Target, a DUF1579 domain-containing protein from a Pseudomonadota bacterium: MGLSATCWATSNLPNTFSGLAGRWSGHGIVKPGSGPAESFKCVVTYIPQGSPTRLQQNLRCSSANYKLDARTHLELRGDRVVGRWQDNIYTGLNGTVSGVVKDGGFDVVLTGQFFQARMIIAGSRCEQLVKVTPARADYIREVSASLKKC

Starting design, a 71-residue minibinder: NLNPKQSFFGLSPKQLKVYAKIQKYKEKGELSEEEKEELFKEAQKNVKDYSPEFKEYAKKFFKSIGKELKD

Co-folded model of the target and the binder:
């Protein structure tokens, strides 16, 4: 923003997507439907897509037994978020995103042929919390992660 | 070769193993009759662990190749 990130912008940042842009990394937990929870190492990158209302999220996390590697294209429509997600490992697994901007991030539902989950991203300038809760807990119950950008 | 333990979203490892082979067959027709039978036996062994949505997907596929998946 303005001269090297003032501040202020005025009044404010242009939108939630501009605050998310960049590379976030940190650690979290994957809780499977059965068996022990595992540490998750995560990197989430948000890449502007030629417009202030369009963003690509690359979400990559891994543990001893689980890997999350997905690409999501997002668009802001007012306070609403819409988009599509795709698994980078099994590209036939893909679907839609729908929800709202909230708390420096977004609160959305991911929907696909075999999958539905709520994903909540809450963040500030340098910290982000990610929580993914699948609608069916029989395979994965929850993923959570704490990420930093600075 | 797919690694069923790597998938997080969508399908469990048991479902992914079958899903990947079904997708390869639909795209390229690369399963022999012996491989179709092996795939069917694998699905039949694990079908009680499939989600309702994946059961429907699998049943539709196996019906299209002349096999009845029973849960």
């Amino acid at each position: 923003m303005g001269l090297s990130a003032t501040c202020w912008a005025t009044s404010n940042l242009p939108n939630t997507f501009s605050g998310l842009a960049g590379r976030w990394s940190g650690h979290g937990i994957v809780k499977p439907g059965s068996g022990p929870a595992e540490s998750f190492k995560c990197v989430v990158t948000y890449i502007p897509q030629g417009s202030p209302t369009r963003l690509q999220q690359n979400l990559r996390c891994s543990s001893a037994n689980y890997k999350l590697d997905a690409r999501t294209h997002l668009e802001l429509r007012g306070d609403r978020v819409v988009g599509r997600w795709q698994d980078n490992i099994y590209t036939g697994l893909n679907g839609t995103v729908s929800g709202v901007v909230k708390d420096g991030g977004f609160d959305v539902v991911l929907t696909g042929q075999f999958f539905q989950a709520r994903m909540i991203i809450a963040g500030s300038r340098c910290e982000q919390l990610v929580k993914v809760t699948p609608a069916r807990a029989d395979y994965i119950r929850e993923v959570s992660a704490s990420l930093k950008k600075c | 070769n797919l690694n069923p333990k790597q998938s997080f979203f969508g399908l469990s490892p048991k479902q992914l193993k079958v899903y990947a082979k079904i997708q390869k067959y639909k795209e390229k027709g690369e399963l022999s009759e012996e491989e179709k039978e092996e795939l069917f036996k694998e699905a039949q062994k694990n079908v009680k662990d499939y989600s309702p949505e994946f059961k429907e997907y699998a049943k539709k596929f196996f019906k299209s190749i002349g096999k009845e998946l029973k849960d």

The site spanned target strands bearing Lys67, Leu68, Trp85, Asp87 and Phe115, and loops bearing Tyr66, Tyr90, Leu93, Phe114, Arg136 and Tyr139. The binder met it with its N-terminal loop and its first and third helices. All structures and outcomes here were computed and remain unverified by measurement. Each candidate was made from the best design so far, the incumbent, and compared with it.

With Ser7Ile/Phe9Gly, the complex was predicted to form more readily. Binder Ser7 had rested on target Tyr90, whereas isoleucine lay among Phe40, Tyr66, Leu68, Tyr139 and Ile140 and made a backbone hydrogen bond with Lys67. Glycine gave up binder Phe9's packing on target Leu68, Phe115 and Val132. Burying the isoleucine may have outweighed that loss, or glycine may have let the loop settle differently. Both substitutions were carried forward.

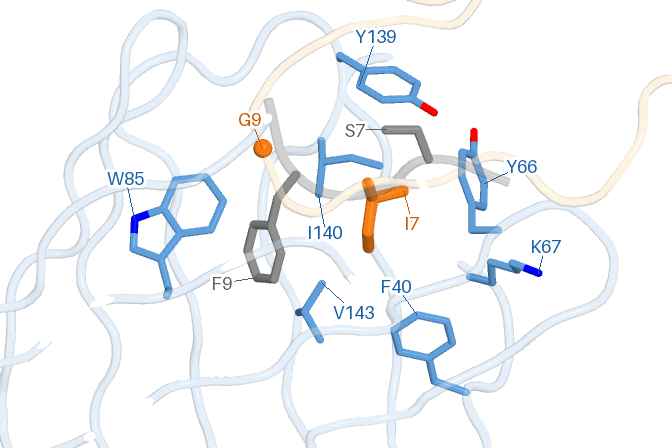
Ser7Ile/Phe9Gly, with old side chains in gray, new ones in orange and target residues, including Phe40, Tyr66 and Ile140, in blue. Here and below, any dashes link polar atoms that lie close in one sampled model; only those that persist from model to model count as bonds in the text.

Our model estimated that Leu16Phe/Pro52Lys diminished binding. Binder position 16 lay against target Tyr90 before and after, so the ring found no new partner, while Lys52 lost proline's faint contact with target Arg136. These small differences did not clearly explain the result, and the incumbent stayed.

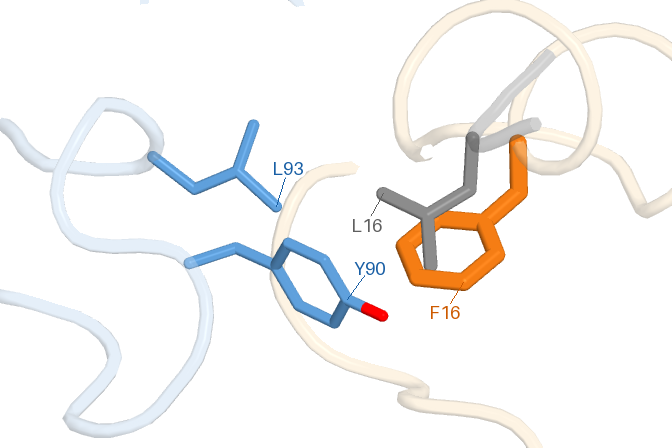
Leu16Phe beside target Tyr90 and Leu93.

The predicted grip of the Lys5Val/Phe8Ala candidate loosened. Binder Phe8 had nestled against target Leu68, Ala70, Trp85, Leu110 and Phe115; alanine only grazed Phe115. The binder shifted, Val5 met target Leu93, and positions 5 and 7 lost their backbone hydrogen bonds to target Lys67. Losing that pairing plausibly mattered, though neither substitution could be blamed alone. Both were dropped.

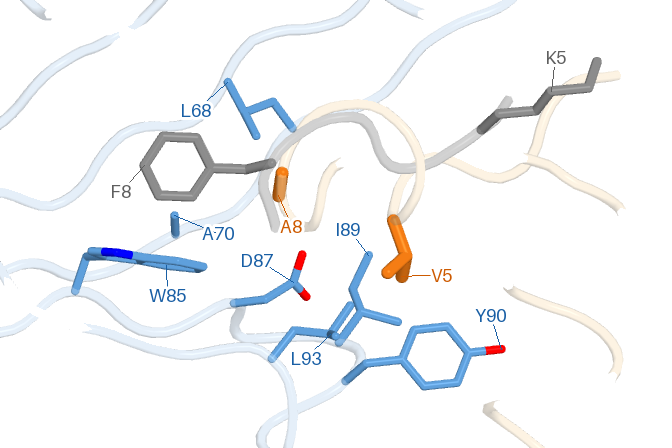
Lys5Val/Phe8Ala with target Leu68, Ala70, Trp85 and Leu93.

After Ser51Glu, the complex was expected to form less readily. Binder Ser51 had only brushed target Arg136. Glutamate formed a salt bridge with it but also approached target Asp138. Repulsion between the acids, along with the cost of drawing a charge away from water, may have exceeded the gain. Serine stayed.

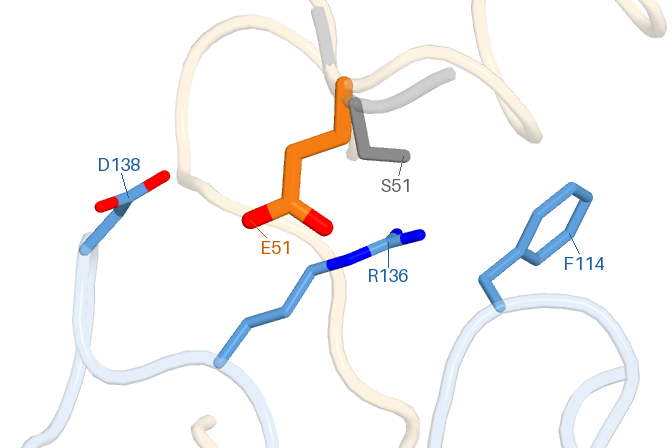
Ser51Glu near target Phe114, Arg136 and Asp138.

The model estimated that Phe8Gly boosted binding. The binder surrendered the ring's hydrophobic contacts around target Leu68, Trp85 and Phe115, and glycine merely skimmed Asp87 and Leu93. Elsewhere, binder Pro4 gained target Tyr66 and binder Gln6 gained target Ile89, although Ile7 left target Phe40. A more flexible loop may have seated its other residues better, which also suggested that ring loss alone did not explain Lys5Val/Phe8Ala. This candidate became the incumbent.

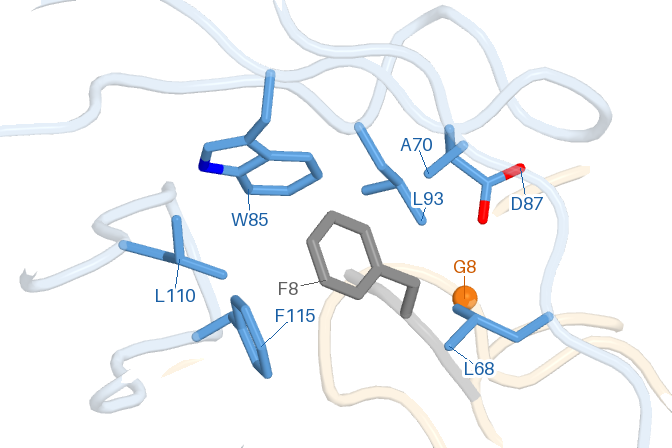
Phe8Gly among target Leu68, Trp85, Asp87, Leu93 and Phe115.

With Ile7Phe/Glu53Asp, the modelled grip slackened. Binder Phe7 kept isoleucine's partners and added packing on target Phe40, Lys67 and Tyr139, but the shorter Asp53 scarcely reached target Phe114, against which Glu53 had lain. Binder Gln6 also stopped packing on target Asp87. Either a bulky ring disturbing the loop or the shortened acid could have been responsible, and neither was kept.

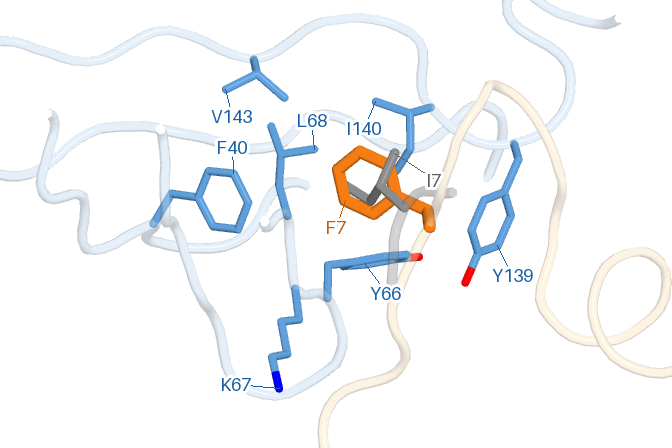
Ile7Phe with target Phe40, Tyr66, Leu68, Tyr139 and Ile140.

A binder carrying Gln6Glu/Gly9Phe was predicted to form its complex less readily. Binder Gln6 had hydrogen-bonded to target Asp87 and the backbone of Asp69. Glutamate, lacking the amide's donor group, lost both bonds and put a negative charge beside Asp87. Binder Phe9 gained packing around target Leu68, Trp85 and Phe115, which either failed to compensate or carried its own cost. The incumbent stood.

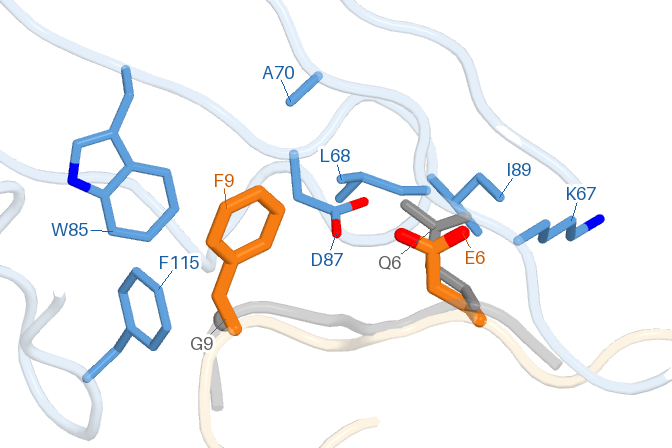
Gln6Glu/Gly9Phe with target Leu68, Trp85, Asp87 and Phe115.

By the model's estimate, Leu11Lys/Ser51Glu greatly diminished binding. No reliable placement of the binder emerged, so new contacts could not be read. Binder Leu11 had sat against target Leu93 and Phe114, nonpolar surroundings ill suited to a charge. Ser51Glu alone had been less damaging in an earlier incumbent, which pointed to the lysine without isolating it. The pair was discarded.

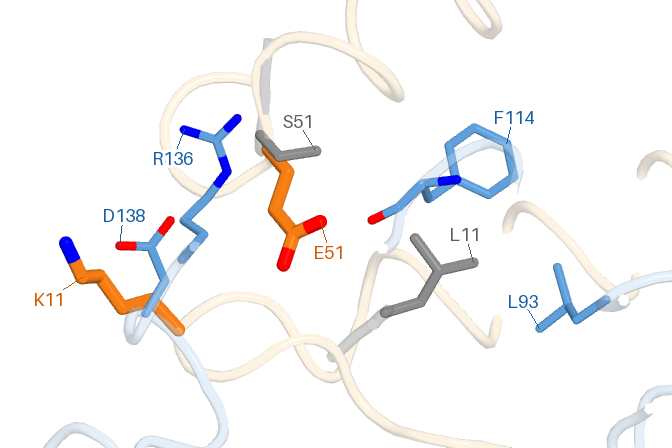
Leu11Lys/Ser51Glu laid onto the earlier design's pose, with target Leu93, Phe114, Arg136 and Asp138.

The computed grip of the Tyr57Phe candidate neither tightened nor loosened appreciably. Either ring at binder position 57 leaned on target Phe114, suggesting that the hydroxyl mattered little. Binder Ile7 picked up target Phe40 and Tyr139, while binder Tyr19 lost its hydrogen bond to the backbone of target Gly92. Tyrosine was retained.

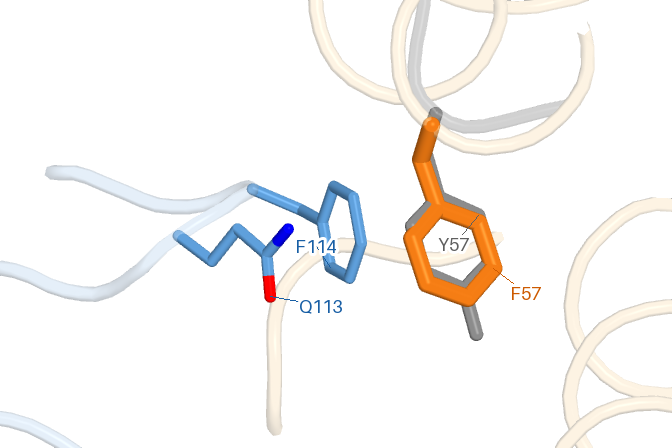
Tyr57Phe beside target Gln113 and Phe114.

With Phe54Ala, the complex was expected to form far less readily. Binder Phe54, in the third helix, had pressed against target Phe114, and with alanine the model could not place the binder with confidence. A methyl group probably could not replace that aromatic contact, though the ring may also have supported the binder's own fold. Phenylalanine stayed.

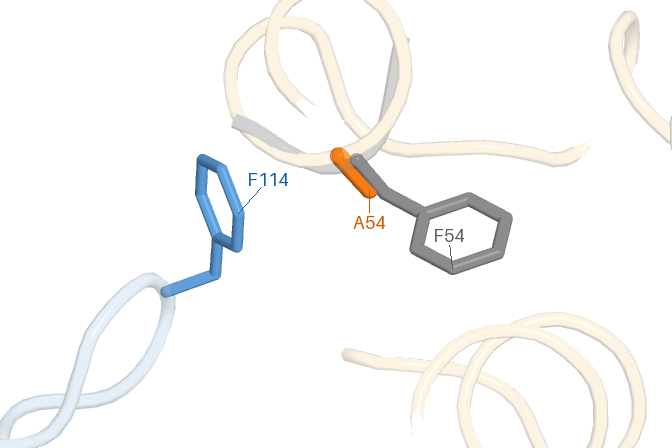
Phe54Ala next to target Phe114.

Our model estimated that Leu11Val sharply reduced binding. It left the bound arrangement unresolved, although the side chain remained hydrophobic. Valine is shorter and branches closer to the backbone, so it may have failed to reach target Leu93 and Phe114. Taken with the lysine candidate, this suggested that binder position 11 needed leucine's shape as well as its nonpolar character. Leucine was kept.

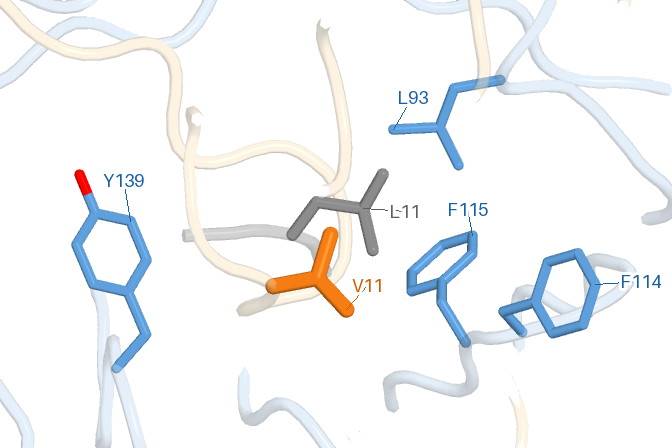
Leu11Val with target Leu93, Phe114, Phe115 and Tyr139.

The predicted grip loosened with Ile7Ser. Binder Ile7's packing on target Tyr66, Leu68 and Ile140 and its backbone bond to Lys67 gave way to contact with Asp69, including a hydrogen bond to its backbone. Binder Lys5 and Gln6 lost hydrogen bonds too. This lone reversion supported a role for isoleucine in holding the loop in register, and it was not adopted.

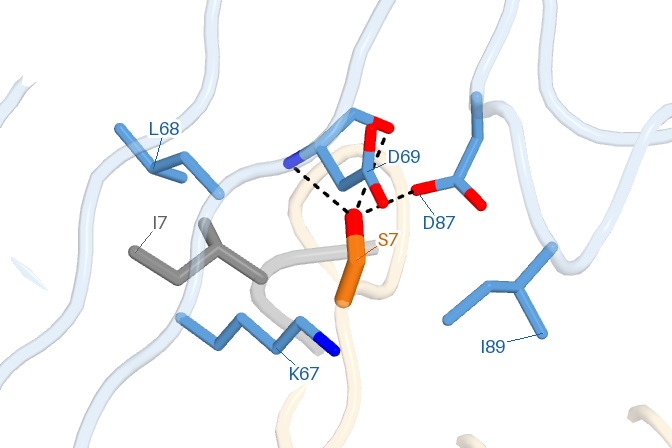
Ile7Ser, with the old binder laid onto the new pose, near target Lys67, Leu68 and Asp69.

Given Ile7Ser/Ser12Thr, the binder was predicted to associate less readily. Binder Ser7 now hydrogen-bonded to target Asp87, again abandoning isoleucine's hydrophobic partners, while Thr12 lay on target Tyr139 as serine had. Since Ile7Ser was unfavorable alone, it was the likelier cause. The incumbent was unchanged.

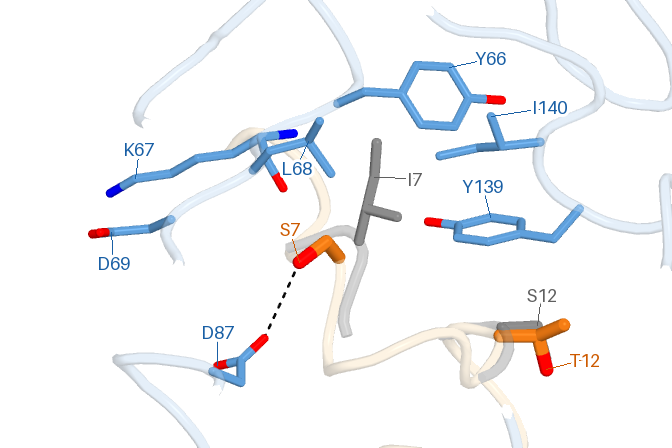
Ile7Ser/Ser12Thr with target Tyr66, Leu68, Asp87 and Tyr139.

The model estimated that Tyr57Glu severely diminished binding. Binder Tyr57 had lain against target Phe114, and with glutamate no dependable complex was found. As phenylalanine had been tolerated, the likely trouble was the exchange of a ring for a charge beside a nonpolar surface. The substitution was dropped.

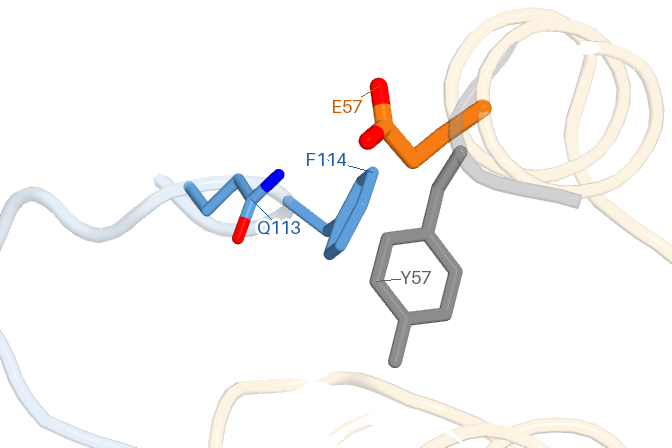
Tyr57Glu beside target Gln113 and Phe114.

The modelled grip of the Gln6His candidate tightened. Histidine preserved the hydrogen bond to target Asp87 and the packing on Asp87, Ile89 and Tyr90. It gave up glutamine's contacts with target Lys67 and Asp69, while its backbone bonded to Tyr139. Binder Asn1 gained a hydrogen bond to target Asn65, and binder Lys5 met target Tyr66. A flat ring able to donate a hydrogen bond plausibly suited this mix of acidic and hydrophobic neighbors. This candidate became the incumbent.

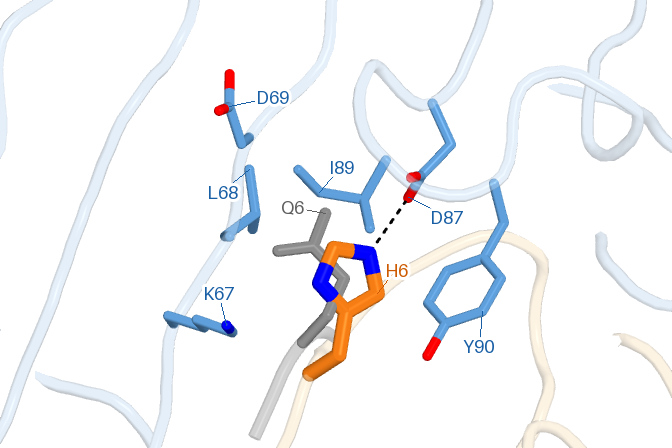
Gln6His with target Lys67, Asp69, Asp87, Ile89 and Tyr90.

With Pro4Asn/Gly9Asp, the complex was predicted to form far less readily. Binder Pro4 had lain along target Asn65, Tyr66 and Lys67; asparagine kept only Lys67 and bonded to the backbone of Ser63. Binder Gly9 had lightly touched target Trp85, Leu93, Phe114 and Phe115, whereas aspartate brought a like charge close to Asp87. Repulsion and the loss of proline's packing may both have contributed. Neither substitution was kept.

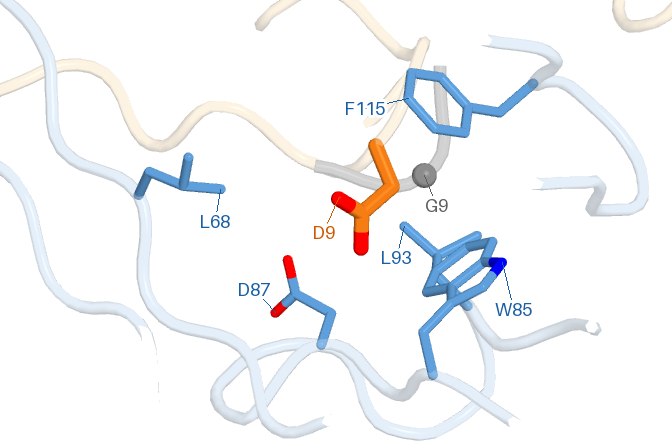
Gly9Asp among target Trp85, Asp87, Leu93 and Phe115.

The best design carried Gln6His/Ser7Ile/Phe8Gly/Phe9Gly and was predicted to bind far better than the start, with a confidently modelled interface: NLNPKHIGGGLSPKQLKVYAKIQKYKEKGELSEEEKEELFKEAQKNVKDYSPEFKEYAKKFFKSIGKELKD

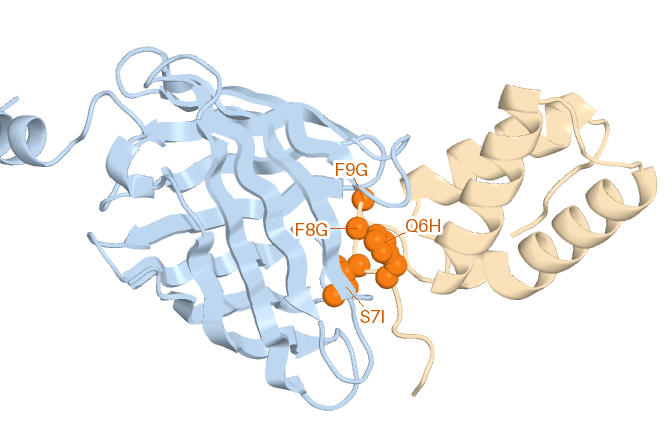
The whole final complex, with the target pale blue, the binder pale orange and side chains that differ from the start as orange spheres.

Overall, the predictions favored a binder loop whose backbone paired with target Asn65 and Lys67 through positions 5 and 7. They favored isoleucine at 7 against target Tyr66, Leu68 and Ile140, and a hydrogen-bond donor at 6, preferably histidine, facing target Asp87. Glycine was preferred at binder positions 8 and 9, although 9 was never changed alone. Around target Phe114, they favored leucine at binder position 11, phenylalanine at 54 and an aromatic ring at 57. Binder Tyr19 and Glu53 also met that target residue, with Glu53 bridging to target Arg136, while binder Leu16 and Ala20 covered target Tyr90, and binder Ser12 and Pro13 covered target Tyr139.

The predictions disfavored shrinking binder residue 7, 11 or 54, and candidates that put a charge at 11 or 57 or a new acid near target Asp87 or Asp138. Extra contacts alone were a poor guide: a new salt bridge came with weaker predicted binding, and removing a well-packed ring with stronger.